# Designing a minibinder against ribosomal protein bL9

The target is large ribosomal subunit protein bL9 from Bdellovibrio bacteriovorus.

Target sequence: MKVILQKDVKDVGRVGELVNVSEGFARNFLFPRKLAAEATEKRVKEYEHLQRVAEAKKKKALAERQELLNKINGTTVTFKLAAGDTDKLFGTVTTTDISKELQKMGHSIDRRDIHLEEPIKVLGQHKAVVRYAEGMEAKIQIAVERA

Starting binder sequence: DLEFLFILFEVFLEKFKVHVENKEYIDEDEFEYYENQMEFLMELFQEYYEEENHHHGHHHHGYDEEEYDKIIYKMRKGLAIIRKIYKKLKKKNQ

Every structure here is a computer model, and every effect on binding is predicted from those models rather than measured.

Step 1. We begin with Phe4Leu, which is predicted to bind far worse than the starting design, our first reference. Phe4, in the binder's first helix, lies against the target's Arg43 and Tyr47. With leucine there, the model finds no convincing way to dock the binder. A broad aromatic ring probably suits these flat neighbours better than a smaller, branched side chain. We keep phenylalanine.

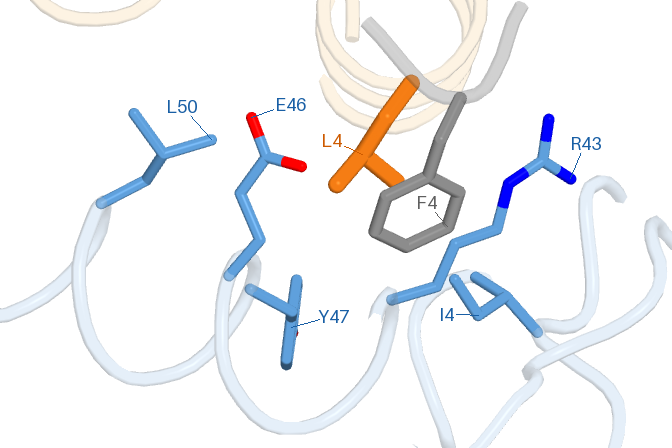
Phe4Leu near the target's Arg43 and Tyr47, with the old side chain gray, the new one orange and target residues blue. Here and below, any dashes link polar atoms that lie close in one sampled model; the description keeps to bonds found in a majority of the models.

Step 2. Glu10Met + Val11Tyr scores far below the reference. In the first helix, Glu10 only grazes the target's Gln6, while Val11 rests against it. The variant has no reliable placement, so we have no new contacts to read. Tyrosine may be too bulky here, but we cannot separate its effect from methionine's. Both are dropped.

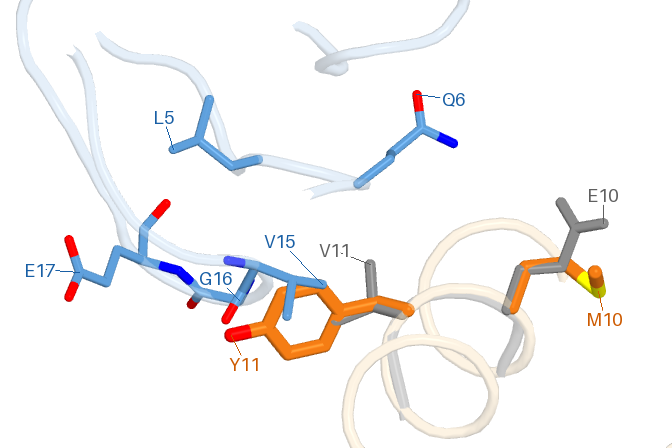
Glu10Met + Val11Tyr laid onto the earlier pose, near the target's Gln6 and Val15.

Step 3. Val11Thr + Lys15Glu is expected to be a much weaker binder. The original residues touch the target's Gln6 and Val15, respectively, and again the variant's docking is uncertain. Threonine adds polarity at a packing position, while glutamate reverses a charge one helical turn away. Either could be responsible, and we keep neither.

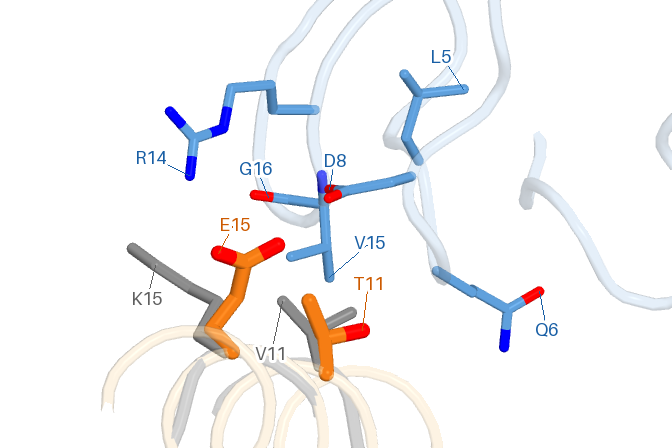
Val11Thr + Lys15Glu laid onto the earlier pose, near the target's Gln6 and Val15.

Step 4. Val11Ile + Leu41Ala is predicted to be advantageous. Isoleucine, one carbon larger than valine, keeps the contact with the target's Gln6 and also reaches Ile4. Position 41, in the second helix, merely brushes the target's Leu50 before and after. Elsewhere, the binder's Phe4 picks up Ile4, and its Phe12 and Gln37 settle against Leu50. Closer hydrophobic packing is a plausible explanation, though neither change is tested alone. This becomes the reference.

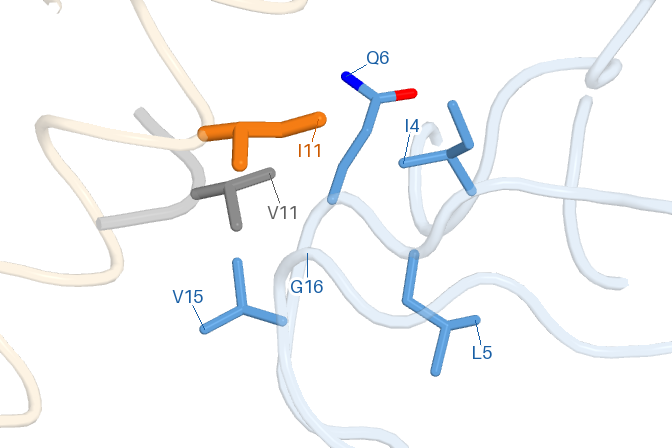
Val11Ile beside the target's Ile4 and Gln6.

Step 5. Gln37Leu + Tyr48Asn is predicted to bind better. Both sit in the second helix. Gln37 lies on the target's Leu50 and Ala54, and leucine covers these and adds Gln51. Asparagine gives up Tyr48's marginal contact with the target's Glu46, which the binder's Leu5 now meets. Leucine seems a natural match for the nonpolar Leu50 and Ala54, but the gain belongs to the pair, and we carry both forward.

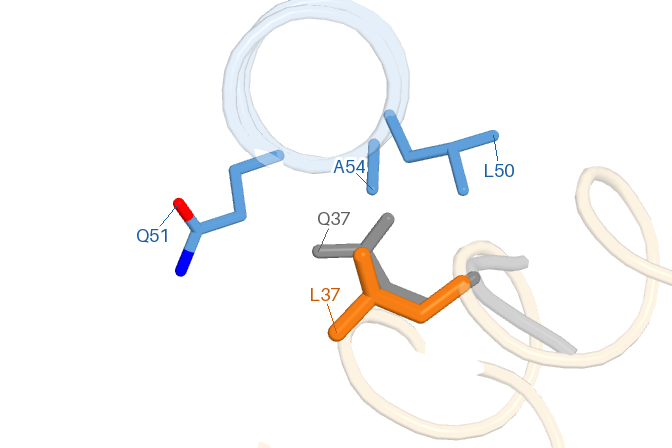
Gln37Leu against the target's Leu50, Gln51 and Ala54.

Step 6. Asp29Ile scores above the reference. Early in the second helix, Asp29 touches the target's Lys58 and Leu62. Isoleucine retains these and extends to Ala61 and Arg65, while the binder's Tyr33 gains contact with Lys58. Those positive neighbours might seem to call for an acid, but lysine and arginine have long hydrocarbon stems. Together with alanine and leucine, they apparently offer a hydrophobic patch. This is our new reference.

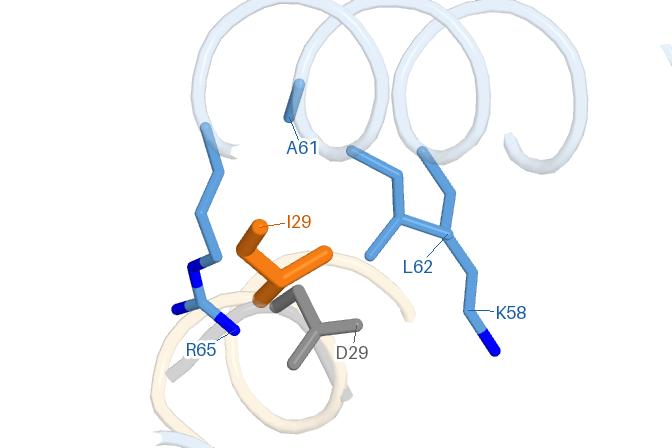
Asp29Ile among the target's Lys58, Ala61, Leu62 and Arg65, with the old binder laid onto the new pose.

Step 7. Glu14Thr + Lys88Glu is predicted to be neutral. In the first helix, threonine gives up Glu14's salt bridge to the target's Lys7 but still touches Val15. Position 88, in the third helix, has no lasting target contact with either charge. The salt bridge therefore looks dispensable. The reference stands.

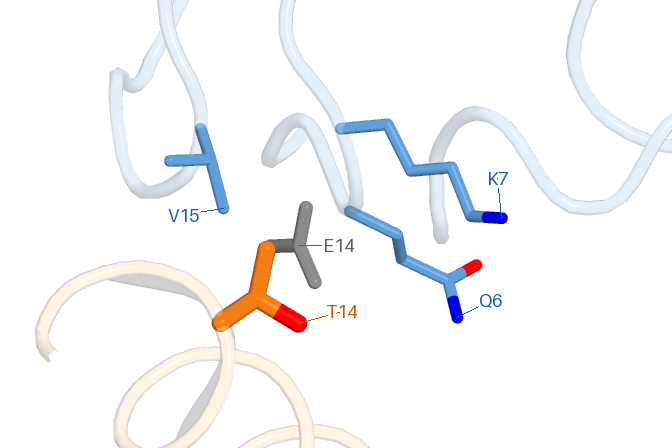
Glu14Thr beside the target's Lys7 and Val15.

Step 8. Asp69Glu scores level with the reference. Neither acid at this third-helix position engages the target steadily, so a longer side chain has little to offer. The binder's Leu37 loses touch with the target's Gln51 at no apparent cost. We keep aspartate.

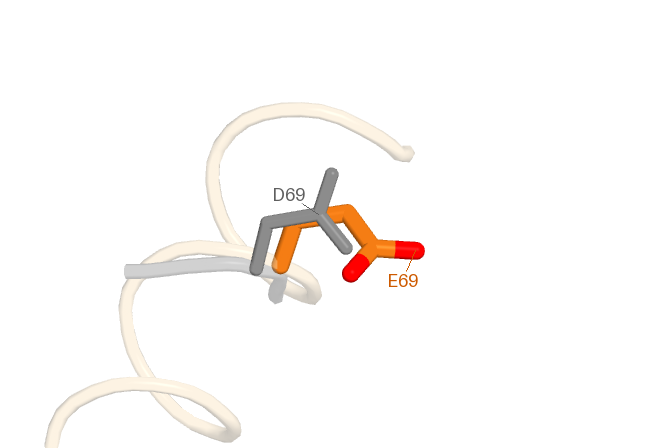
Asp69Glu, with no target residue close enough to be drawn.

Step 9. Lys15Gln is predicted to be tolerated, without a gain. Like lysine, glutamine leans on the target's Val15, and it adds a hydrogen bond to that residue's backbone. Such a bond may do little more than replace one with water. Lysine stays, although its charge appears unnecessary.

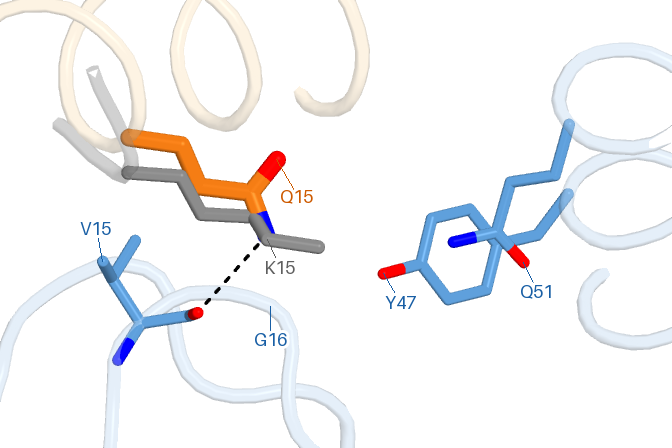
Lys15Gln beside the target's Val15.

Step 10. Glu14Thr + Lys90Leu is expected to bind about as well as the reference. Thr14 again keeps the target's Val15 and forfeits the bridge to Lys7. In the third helix, Lys90 pairs with the target's Asp110 but also presses against the like-charged Arg112, whereas leucine just skims Arg112. Even the loss of both salt bridges makes little difference. We adopt neither change.

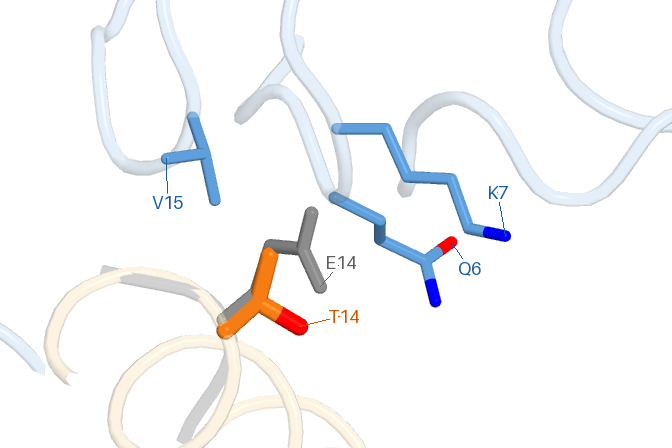
Glu14Thr near the target's Gln6, Lys7 and Val15.

Step 11. On its own, Lys90Leu is predicted to be neutral. It removes the attraction to the target's Asp110 along with the repulsion from Arg112, and these may roughly cancel. Comparison with the previous step also suggests that Glu14Thr has little effect of its own. The reference is unchanged.

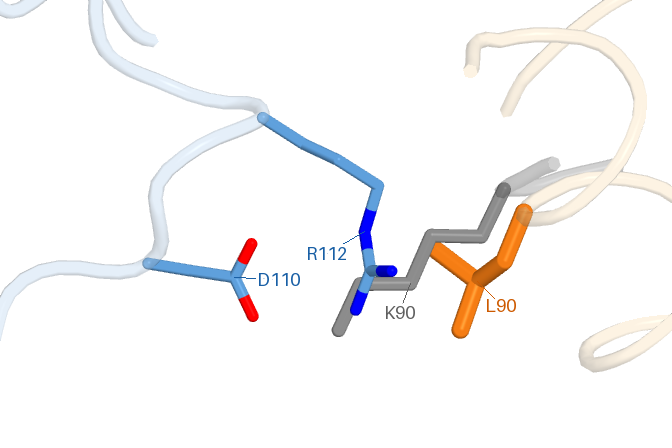
Lys90Leu near the target's Asp110 and Arg112.

Step 12. Leu5Phe scores about the same as the reference. Either side chain reaches from the first helix to the target's Glu46, and in the variant the binder's Phe40 also meets Leu50. A charged neighbour probably offers little reward for extra hydrophobic bulk. We stay with leucine.

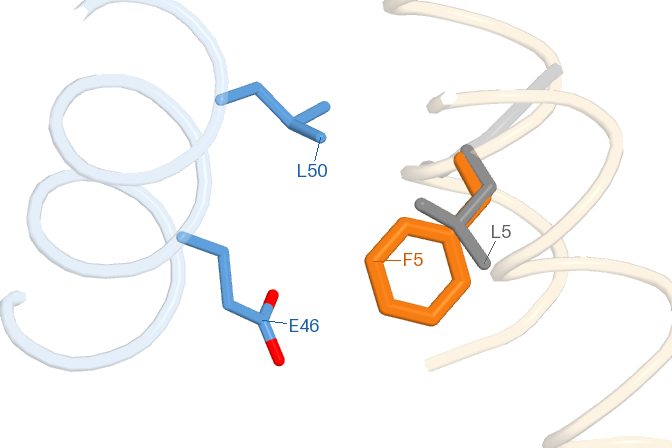
Leu5Phe beside the target's Glu46 and Leu50.

Step 13. For Asn22Glu, predicted binding is essentially unchanged. Asn22, late in the first helix, makes no persistent target contact. Glutamate forms a salt bridge with the target's Arg14 but also approaches the negative Asp8, which may offset it. Meanwhile, the binder's Phe40 trades Ala54 and Lys57 for Leu50, and its Leu37 leaves Gln51. Asparagine remains.

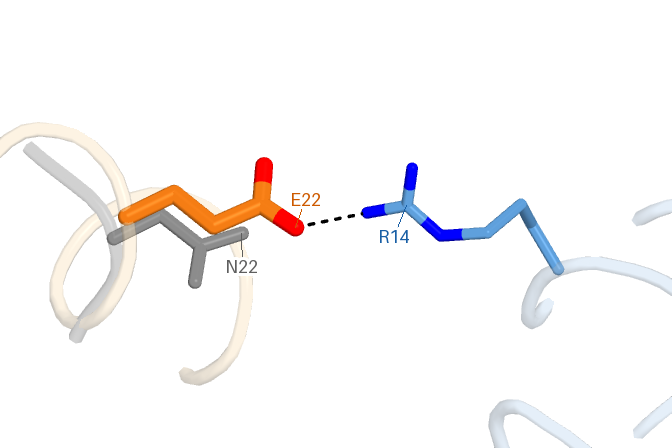
Asn22Glu beside the target's Arg14.

Step 14. Leu8Val + Tyr33Pro is predicted to be deleterious. In the first helix, valine keeps Leu8's contact with the target's Tyr47 and adds Leu50. In the second, Tyr33 spans the target's Ala54, Glu55 and Lys58, but proline reaches only Lys58. The binder's Phe12, Leu37 and Phe40 also lose contacts, although Phe4 and Phe40 find new ones. Proline removes a broad ring and may distort the helix, so it is the likelier cause, but valine could contribute. Both are discarded.

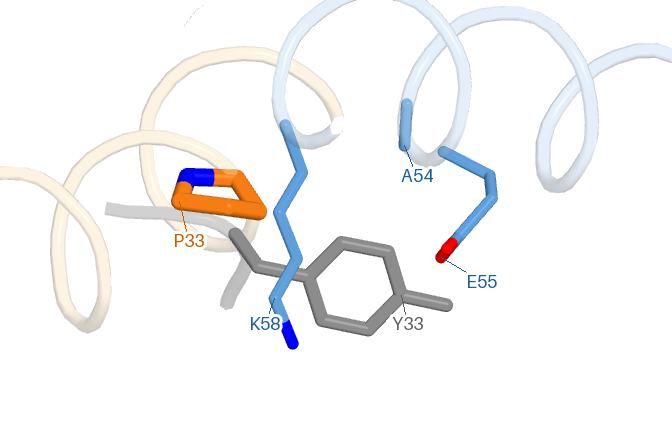
Tyr33Pro facing the target's Ala54, Glu55 and Lys58.

Step 15. Phe4Trp is predicted to be tolerated, scoring level with the reference. Tryptophan keeps the target's Ile4 and Arg43, exchanges Tyr47 for Glu46, and forms a hydrogen bond to the backbone of Arg43. Set beside the leucine result on the starting design, this suggests that the position needs a large aromatic ring, with no benefit in going beyond phenylalanine. We retain Phe4.

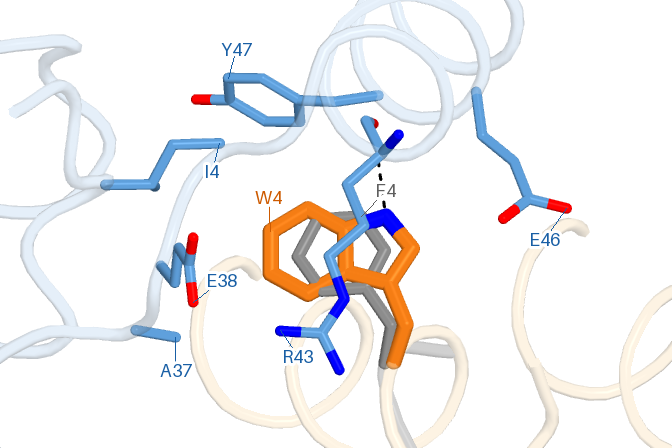
Phe4Trp among the target's Ile4, Arg43, Glu46 and Tyr47.

The best design overall comes from step 6 and carries Val11Ile + Asp29Ile + Gln37Leu + Leu41Ala + Tyr48Asn. It is predicted to bind far better than the start, with a confidently modelled interface.

Final binder sequence: DLEFLFILFEIFLEKFKVHVENKEYIDEIEFEYYENLMEFAMELFQENYEEENHHHGHHHHGYDEEEYDKIIYKMRKGLAIIRKIYKKLKKKNQ

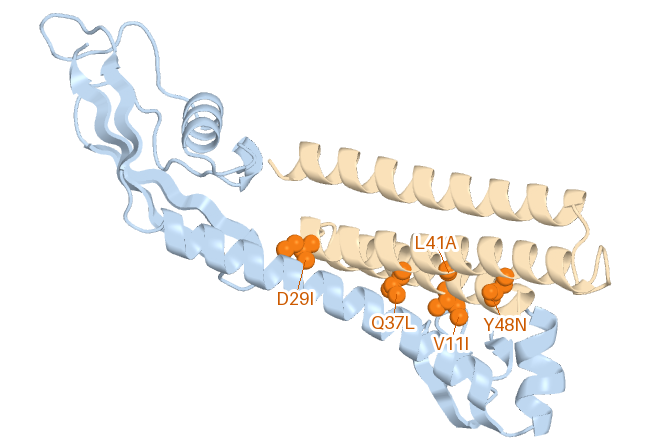
The final complex, with the target pale blue, the binder pale orange and side chains that differ from the start as orange spheres.

So what does this target want? The predictions favor hydrophobic packing from the binder's first two helices. On the first, they favor an aromatic at position 4, against the target's Ile4, Arg43 and Tyr47. Ile11 sits by the target's Gln6, while Leu8 and Phe12 cover its Tyr47. On the second, the clearest preference is for isoleucine over aspartate at position 29, among the target's Lys58, Ala61, Leu62 and Arg65. The binder's Tyr33, Leu37, Phe40 and Leu44 continue this nonpolar stripe towards the target's Leu50. Support for Ile11 and Leu37 comes from paired changes, and for Phe12, Phe40 and Leu44 from contacts alone.

The polar contacts tried at binder positions 14, 15, 22 and 90 make little predicted difference. The predictions argue against leucine at position 4. More tentatively, since each came with a second change, they also disfavor tyrosine or threonine at 11, glutamate at 15 and proline at 33.